Designing a Nanobody Against an SKP1-like Protein, One Variant at a Time

Target, an SKP1-like protein from Selaginella moellendorffii (possibly one domain of it): MVKVTLKSAEGDVFEVDEELALESLMVKNMIEDVGLDSAISLPNVSSTILAKVIEYIKFHMDAQKDGSKKTSEEIKAFDDDFVNVGIPTLFEMVLASNYLNVKSLLSLTCNTVANMIKTKPPAEVKEMFTSAKQAKA
Binder, the starting nanobody: QVQLQESGGGLVEAGGSLRLSCLGSGLTFIIILMGWFRQAPGKEREFVASILRLSSATNYADSVKGRFTISRDNAKNTVYLQMSSLKPEDTAVYYCAGLIAEMRSVWGQGTQVTVSS

Predicted starting complex, target first:
Amino acid sequence: MVKVTLKSAEGDVFEVDEELALESLMVKNMIEDVGLDSAISLPNVSSTILAKVIEYIKFHMDAQKDGSKKTSEEIKAFDDDFVNVGIPTLFEMVLASNYLNVKSLLSLTCNTVANMIKTKPPAEVKEMFTSAKQAKA
Amino acid sequence: QVQLQESGGGLVEAGGSLRLSCLGSGLTFIIILMGWFRQAPGKEREFVASILRLSSATNYADSVKGRFTISRDNAKNTVYLQMSSLKPEDTAVYYCAGLIAEMRSVWGQGTQVTVSS
Repeated sequence: MVKVTLKSAEGDVFEVDEELALESLMVKNMIEDVGLDSAISLPNVSSTILAKVIEYIKFHMDAQKDGSKKTSEEIKAFDDDFVNVGIPTLFEMVLASNYLNVKSLLSLTCNTVANMIKTKPPAEVKEMFTSAKQAKA
Repeated sequence: QVQLQESGGGLVEAGGSLRLSCLGSGLTFIIILMGWFRQAPGKEREFVASILRLSSATNYADSVKGRFTISRDNAKNTVYLQMSSLKPEDTAVYYCAGLIAEMRSVWGQGTQVTVSS
């Protein structure tokens, strides 16, 4: 039972099983580079979002195990609920799943955003840009 | 941070074509949605098109549908606006914009497109 220490952007510590950590290709590569003795710093992922990513990975790992009783409908219900969040959170999850290279979560969150953008009236897409606070260069 | 720079503007005859480019630099990986806007003198800034950085999903203003195509090349950190069947009313300064997490935006300085009759 090997544990991996992950450190969020805020410096919060998350102890997870190595099996879980390896589902992130980025974390896997960092472990290969520096080993397990050091905490893996994730400066681009907030504590709140990292907790959500860990929750997602754990659910799907458990659902894939022999003896699991999760149906495909229950897995779909989890995924639907998981992305039923506000737009700011959804954007953060897209960025985090891309940064961590968690392919299934990236697909789920990107498809959710893509469907939203494709179906919005142009005026609403415009509002997303114009109501946003301008970032400093 | 993220910086955007437009290029490719110029003078073109009605019915012609022009391709605009928007080059991103800095932390471009934080951009979720890219867009093109335009502003003619004395008018408000108008939405033209948008594209997700990580997918092919797009959205277009009705006034440009069928004539303009937005695309991206993430390896080059560049978004394009291919404009065809240009009309004098397309004359404007065209701006590239990015929407990043935390619902913040970044804007380029603009490139002038002039369509002569």

SKP1 proteins are best known as adaptors in ubiquitin ligase complexes. Residues are numbered sequentially along each chain shown, not by an antibody scheme. Every structure and binding effect described here is calculated; none has been measured.

The site lies in the later part of the target. Its helices offer oily side chains, among them Phe91, Val94, Leu95, Val113, Ile117 and Val125, with charges scattered between them: Glu92 is negative, Lys118 and Lys126 positive. A loop around Lys133 and Ala135 adds exposed backbone. The starting nanobody sets Ile32 and Leu33 of CDR1, Leu52 and Leu54 of CDR2, and Leu99 and Met103 of CDR3 against the oily surface, while Met103 and Ser105 pair backbone to backbone with the loop. Each variant below is compared with the incumbent, the best design so far.

1. The first variant carries two replacements, Phe29 to Gly in CDR1 and Asn59 to Asp in CDR2. Phe29 rests on the target's Asn44; the Asn59 side chain hydrogen-bonds to the backbone of target Ile117 and Lys120 and touches Val125. The variant comes out ahead in the prediction and becomes the incumbent. Gly29 only grazes target Leu95, and Asp59 keeps contact with Ile117 but loses the hydrogen bonds. The contacts alone do not explain the gain; a negative charge near the target's Lys118 and Lys120 may contribute.

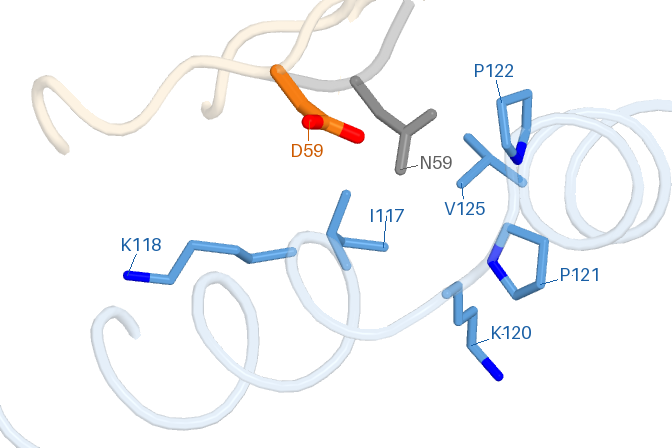
Asn59 to Asp, with the old side chain in gray, the new one in orange and target residues Ile117, Lys118, Lys120 and Val125 among those in blue. In every panel, a dashed line is a polar contact in that particular model; the text goes by what most predictions agree on, which may be fewer bonds.

2. Next come Ser55 to Asp in CDR2 and Ala97 to Leu at the start of CDR3. Ser55 touches target Cys110, and Ala97 sits against Phe129. This variant ranks lower in the prediction, so the incumbent stays. The whole binder shifts: Asp55 and Leu97 make only marginal contact, with target Ser107 and Ile117, and Leu33 loses Phe129. The larger Leu97 may not fit where alanine did, but the two replacements cannot be separated.

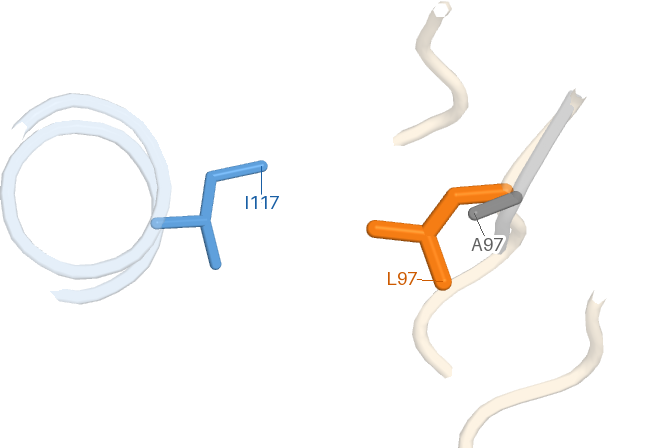
Ala97 to Leu near target Ile117, with the old binder laid onto the new pose.

3. Asp59 to Gly is paired with Ala97 to Ile. In the incumbent, Asp59 touches target Ile117 and Ala97 touches Phe129. Predicted affinity falls sharply, and the incumbent is kept. The variant has no reliably predicted placement, so its new contacts cannot be read. Glycine removes both the charge and the side chain at 59, a likely part of the loss, though Ile97 may share in it.

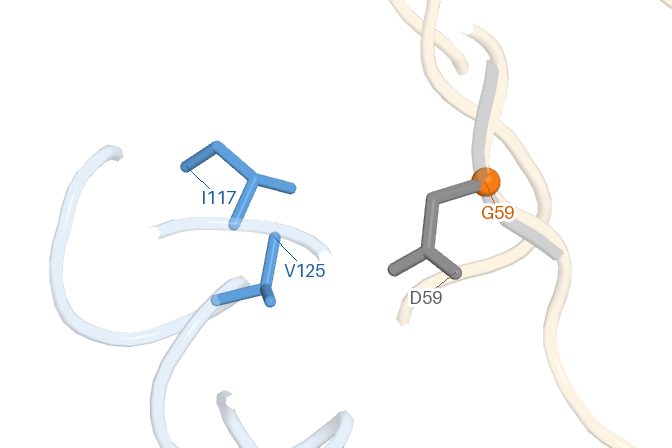
Asp59 to Gly near target Ile117 and Val125, with the variant laid onto the earlier design's pose.

4. Four replacements arrive together: Leu33 to Ile, Leu54 to Glu, Gly98 to Phe and Ser105 to Ala. Leu33 lies on target Ile117 and Phe129, Leu54 on Asn98, and Gly98 grazes Phe129. The Ser105 side chain hydrogen-bonds to the backbone of Phe129, while its own backbone pairs with Lys133 and Ala135. The variant is predicted to bind far worse and is set aside. No trustworthy pose emerges, and the blame cannot be divided; a charged glutamate in an oily area is one plausible problem.

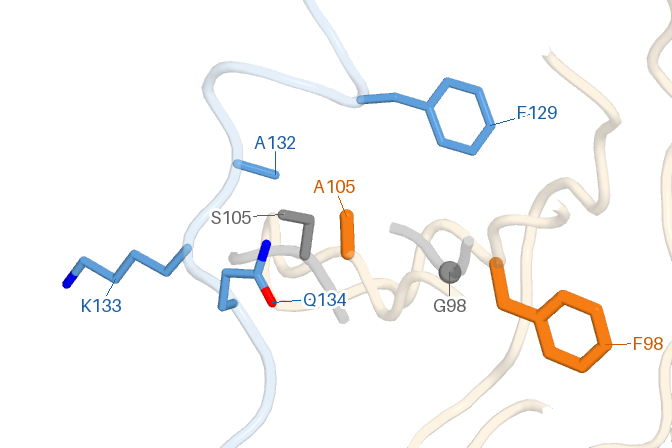
Ser105 to Ala and Gly98 to Phe, near target Phe129, Ala132, Lys133 and Gln134.

5. Here Ser105 to Ala stands alone, testing the side-chain hydrogen bond to the backbone of target Phe129. The variant ranks far lower in the prediction, and the incumbent remains. Ala105 keeps the backbone pairing with Lys133 and Ala135 but has no hydroxyl to bond to Phe129. Losing that polar group probably accounts for much of the drop. Elsewhere, Ser55 also lets go of target Cys110.

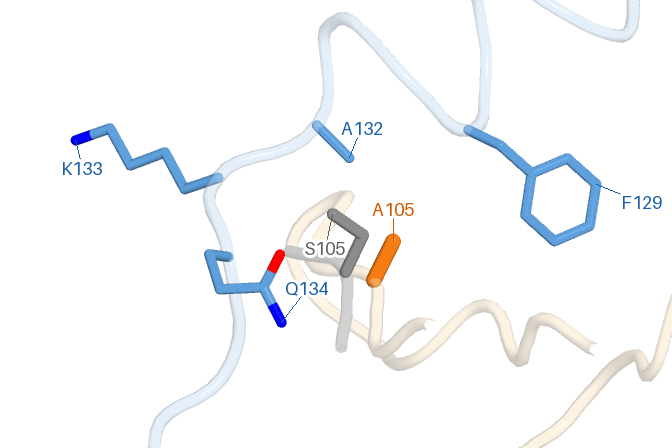
Ser105 to Ala, near target Phe129, Ala132, Lys133 and Gln134.

6. Arg104 to Gln is a single replacement in CDR3, where the arginine lies along target Lys133. It is expected to reduce affinity greatly, and the incumbent stands. Gln104 still touches Lys133, and Trp107 gains target Gln134, but neighboring Met103 loses Phe91. Glutamine is shorter and uncharged, yet the contacts do not really explain so large a fall.

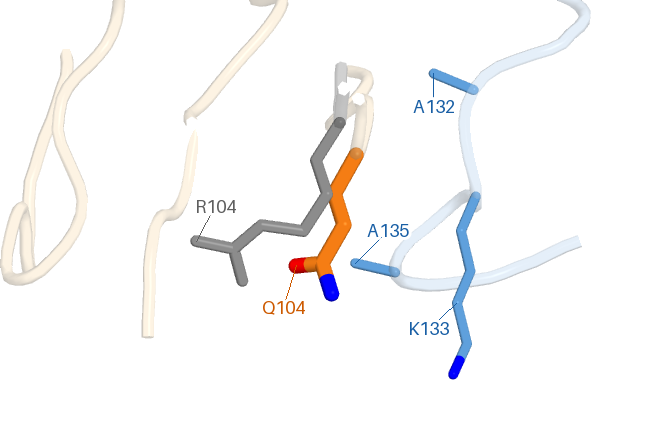
Arg104 to Gln, near target Ala132, Lys133 and Ala135.

7. Gly29 to His in CDR1 is joined by Leu54 to Phe in CDR2. Gly29 grazes target Leu95; Leu54 rests on Asn98. The pair comes out behind in the prediction and is not carried forward. His29 still does no more than graze Leu95, while Phe54 reaches Val94 and Leu95 as well as Asn98. Contact has increased, so the listed contacts leave the result unexplained.

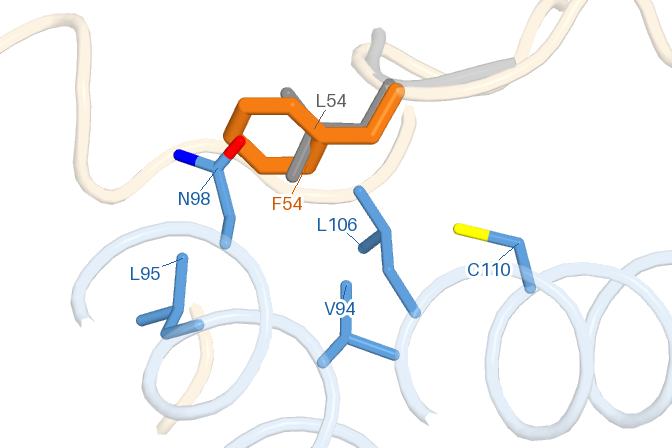
Leu54 to Phe, near target Val94, Leu95, Asn98, Leu106 and Cys110.

8. Ser105 to Arg puts a long, charged side chain where serine hydrogen-bonds to the backbone of target Phe129. Predicted affinity falls by a large margin, leaving the incumbent in place. Arg105 keeps the backbone pairing, and its side chain bonds to the backbone of Phe129, Thr130 and Ala132. Hydrogen bonds are therefore not lacking; the likelier trouble is a bulky positive group close to target Lys133.

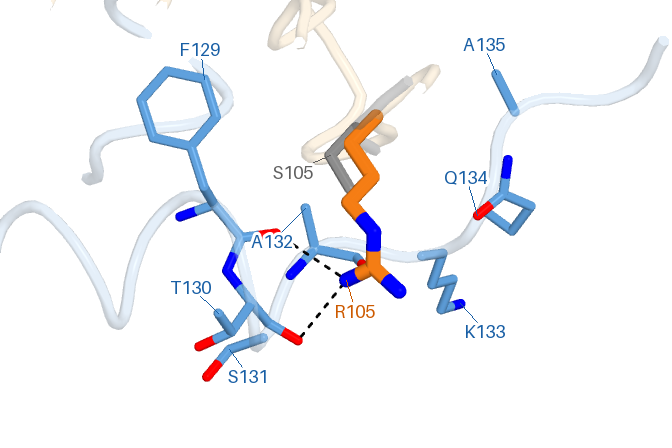
Ser105 to Arg, near target Phe129 through Ala135.

9. This variant combines Ile32 to Tyr, Leu52 to Val, Leu54 to Val and Leu99 to Met. Ile32 covers target Phe91, Val94 and Leu95; Leu52 meets Val113 and Ala114; Leu54 meets Asn98; and Leu99 spans Phe91, Met128 and Phe129. The set ranks far lower in the prediction and is dropped. Its placement is too uncertain to interpret. Changing four oily contacts at once may simply spoil the fit, but no single replacement can be held responsible.

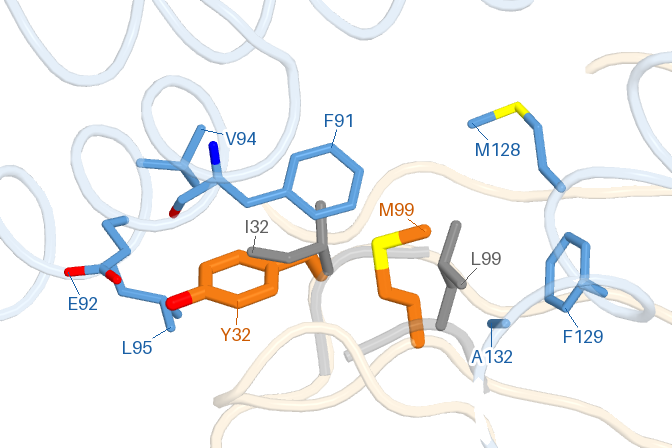
Ile32 to Tyr and Leu99 to Met, near target Phe91, Leu95, Met128 and Phe129, with the variant laid onto the earlier design's pose.

10. Leu52 to Pro changes one CDR2 residue, which lies against target Val113 and Ala114. The variant is predicted to bind far worse than the incumbent, which is retained. Pro52 holds no lasting contact with the target, and Ser55 loses Cys110, although Trp107 picks up Gln134. The smaller, rigid proline probably cannot replace leucine's oily contact.

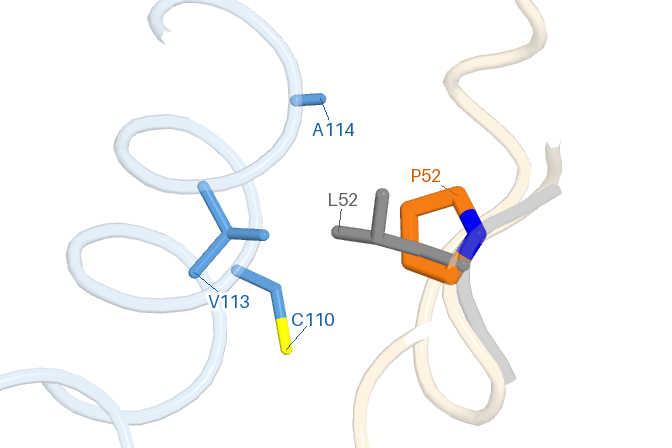
Leu52 to Pro, near target Cys110, Val113 and Ala114.

11. Ile30 to Arg, in CDR1, replaces a residue that only brushes target Leu95. The variant is expected to enhance affinity and becomes the new incumbent. Arg30 forms a salt bridge with target Glu92 and lies more fully against Leu95. Opposite charges offer the simplest explanation.

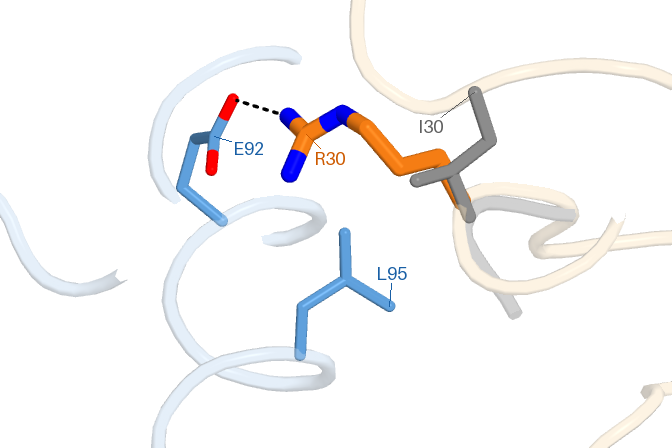
Ile30 to Arg, near target Glu92 and Leu95.

12. Arg30 to Asn is tried with Gly35 to Ser, also in CDR1. Arg30 holds the salt bridge to target Glu92, and Gly35 grazes Phe129. Together they rank lower in the prediction, so Arg30 and Gly35 stay. Asn30 merely skims Leu95; Ser35 gains contact with Phe129, but Asp59 loses Ile117. Uncharged asparagine cannot form the salt bridge, a probable cause, though Ser35 may also contribute.

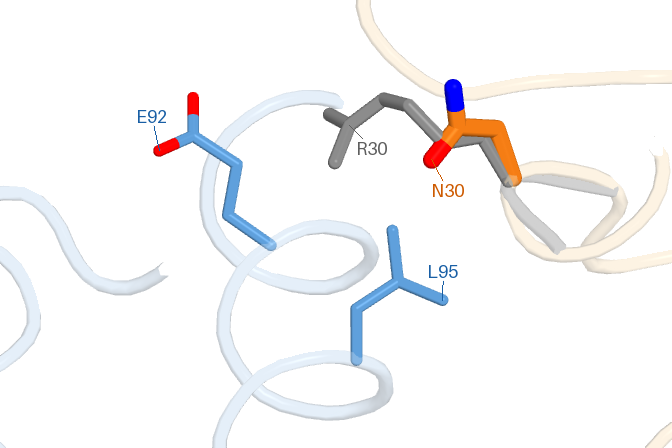
Arg30 to Asn, near target Glu92 and Leu95.

13. Leu33 to Gln tests a polar side chain between target Ile117 and Phe129, where leucine touches both. The variant comes out behind in the prediction, and the incumbent holds. Gln33 still touches both residues, but Asp59 loses Ile117 and Leu99 loses Met128. A polar amide is probably a poorer match than leucine for this oily patch.

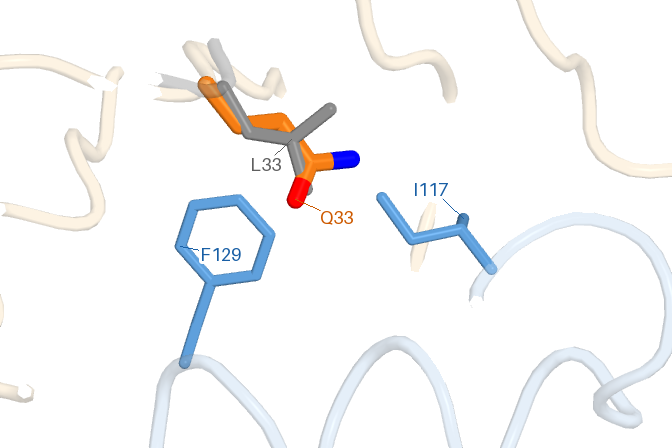
Leu33 to Gln, near target Ile117 and Phe129.

14. Leu54 to Phe returns, now beside Arg104 to Gly. Leu54 rests on target Asn98; Arg104 lies along Lys133 and Ala135. The variant is predicted to bind worse and goes no further. Phe54 again reaches Val94, Leu95 and Asn98, whereas Gly104 scarcely meets Ala132 and Lys133. Glycine's missing side chain may matter, but the pair does not settle which replacement costs more.

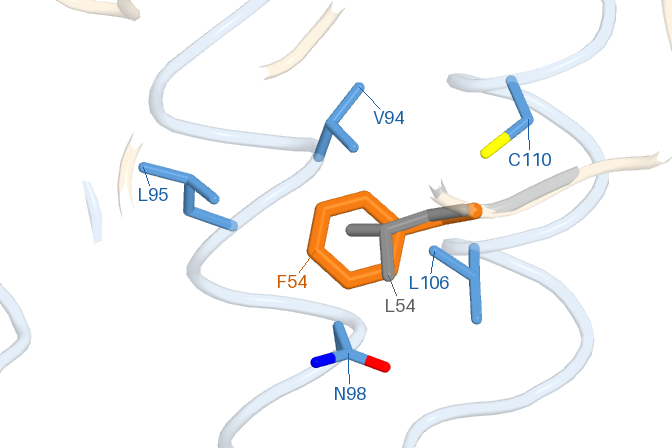
Leu54 to Phe, near target Val94, Leu95, Asn98, Leu106 and Cys110.

15. Ile32 to Val and Ser105 to Thr are both modest changes. Ile32 covers target Phe91, Val94 and Leu95; Ser105 hydrogen-bonds to the backbone of Phe129 and pairs with Lys133 and Ala135. The variant ranks level with the incumbent in the prediction and is not adopted. Val32 gives up Val94, while Thr105 keeps all of serine's hydrogen bonds and adds contact with Phe129. Threonine's hydroxyl likely lets it stand in for serine.

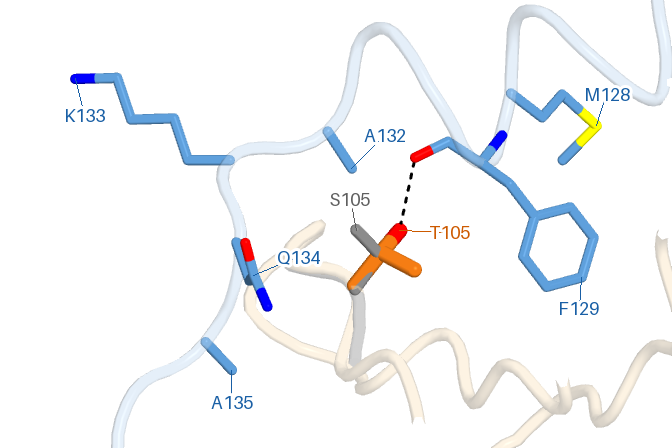
Ser105 to Thr, near target Met128, Phe129, Lys133 and Ala135.

16. Ser50 to Arg, in CDR2, enlarges a residue that only skims target Ile117. Predicted affinity falls, and Ser50 is retained. Arg50 hydrogen-bonds to the backbone of Ile117 and touches Val125, yet Asp59 loses Ile117 and Met103 loses its backbone pairing with Lys133. The larger side chain may gain its own contacts at its neighbors' expense.

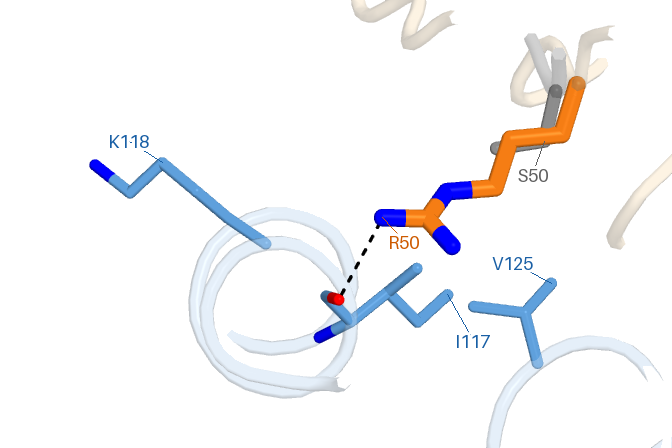
Ser50 to Arg, near target Ile117, Lys118 and Val125.

17. Four replacements come together: Ile32 to Val in CDR1, and Ile100 to Gly, Ala101 to His and Glu102 to Lys in CDR3. Ile32 covers target Phe91, Val94 and Leu95; Ile100 grazes Phe91 and Ala135; Ala101 touches Leu95; Glu102 has no lasting contact. The variant comes out ahead in the prediction, and all four are carried forward. Val32 keeps its three contacts, His101 hydrogen-bonds to Glu92, and the backbone of Lys102 does too. Arg30 loses its salt bridge. Removing a negative charge near Glu92 may help, but the credit belongs to the set.

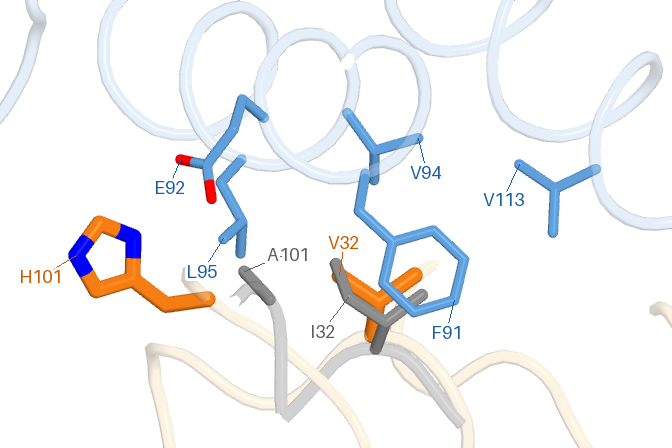
Ile32 to Val and Ala101 to His, near target Phe91, Glu92, Val94, Leu95 and Val113.

18. Leu99 to Pro is combined with Arg104 to Asp in CDR3. Leu99 spans target Phe91, Met128 and Phe129; Arg104 lies along Lys133, Gln134 and Ala135. The variant ranks far lower in the prediction, and the incumbent stays. Pro99 loses Met128, Asp104 barely meets Ser131, and contacts farther away disappear, including the salt bridge from Glu44 to target Lys126. Proline's smaller oily surface may be part of the cause, but the two effects cannot be split.

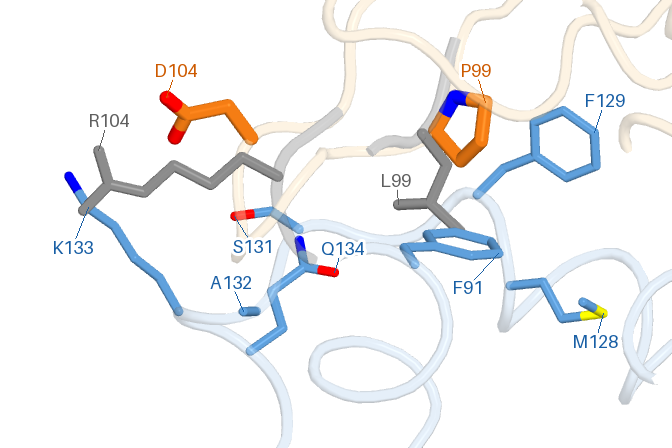
Leu99 to Pro and Arg104 to Asp, near target Phe91, Met128, Phe129, Ser131 and Lys133.

The best design is therefore the variant from trial 17, which ranks far higher than the starting nanobody in the prediction. It carries Gly29, Arg30, Val32, Asp59, Gly100, His101 and Lys102.

Final nanobody: QVQLQESGGGLVEAGGSLRLSCLGSGLTGRIVLMGWFRQAPGKEREFVASILRLSSATDYADSVKGRFTISRDNAKNTVYLQMSSLKPEDTAVYYCAGLGHKMRSVWGQGTQVTVSS

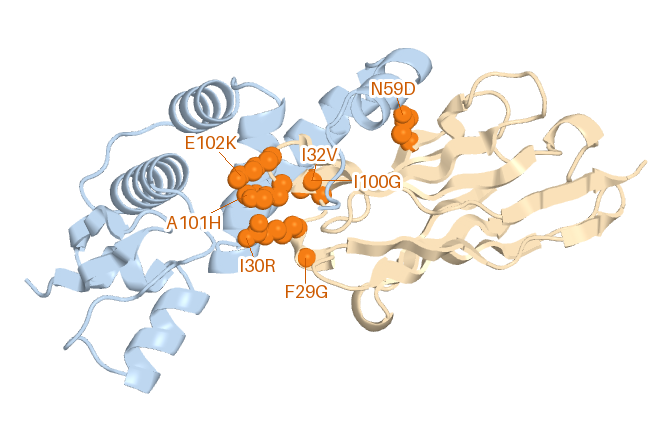
The whole final complex, with the target in pale blue, the binder in pale orange and side chains that differ from the start as orange spheres.

What this target wants from a binder, as far as the predictions show, is an oily core with carefully placed polar groups. Leu33 and Leu52 carry much of that core: glutamine at 33 and proline at 52 each lower predicted affinity on their own. Leu54 and Leu99 also look worth keeping, although their replacements were tested only in combinations. Position 32 accepts valine as well as isoleucine.

At 105, the predictions favor a small side chain with a hydroxyl. Alanine and arginine each cost a great deal alone, while threonine, tested with Val32, holds level. Arg104 is also favored: glutamine alone is far worse, and glycine and aspartate fall in pairs, though the contacts do not fully say why.

Near the target's Glu92, positive or hydrogen-bonding groups are favored. Arg30 helps alone, and His101 and Lys102 help as part of a set. Asp59 is supported only by paired changes. Avoid arginine at 50, and be wary of enlarging Ala97, which fell in both pairs that tried it. Above all, added contact is not enough: Phe54, Arg50 and Arg105 all gain contacts in variants predicted to bind worse.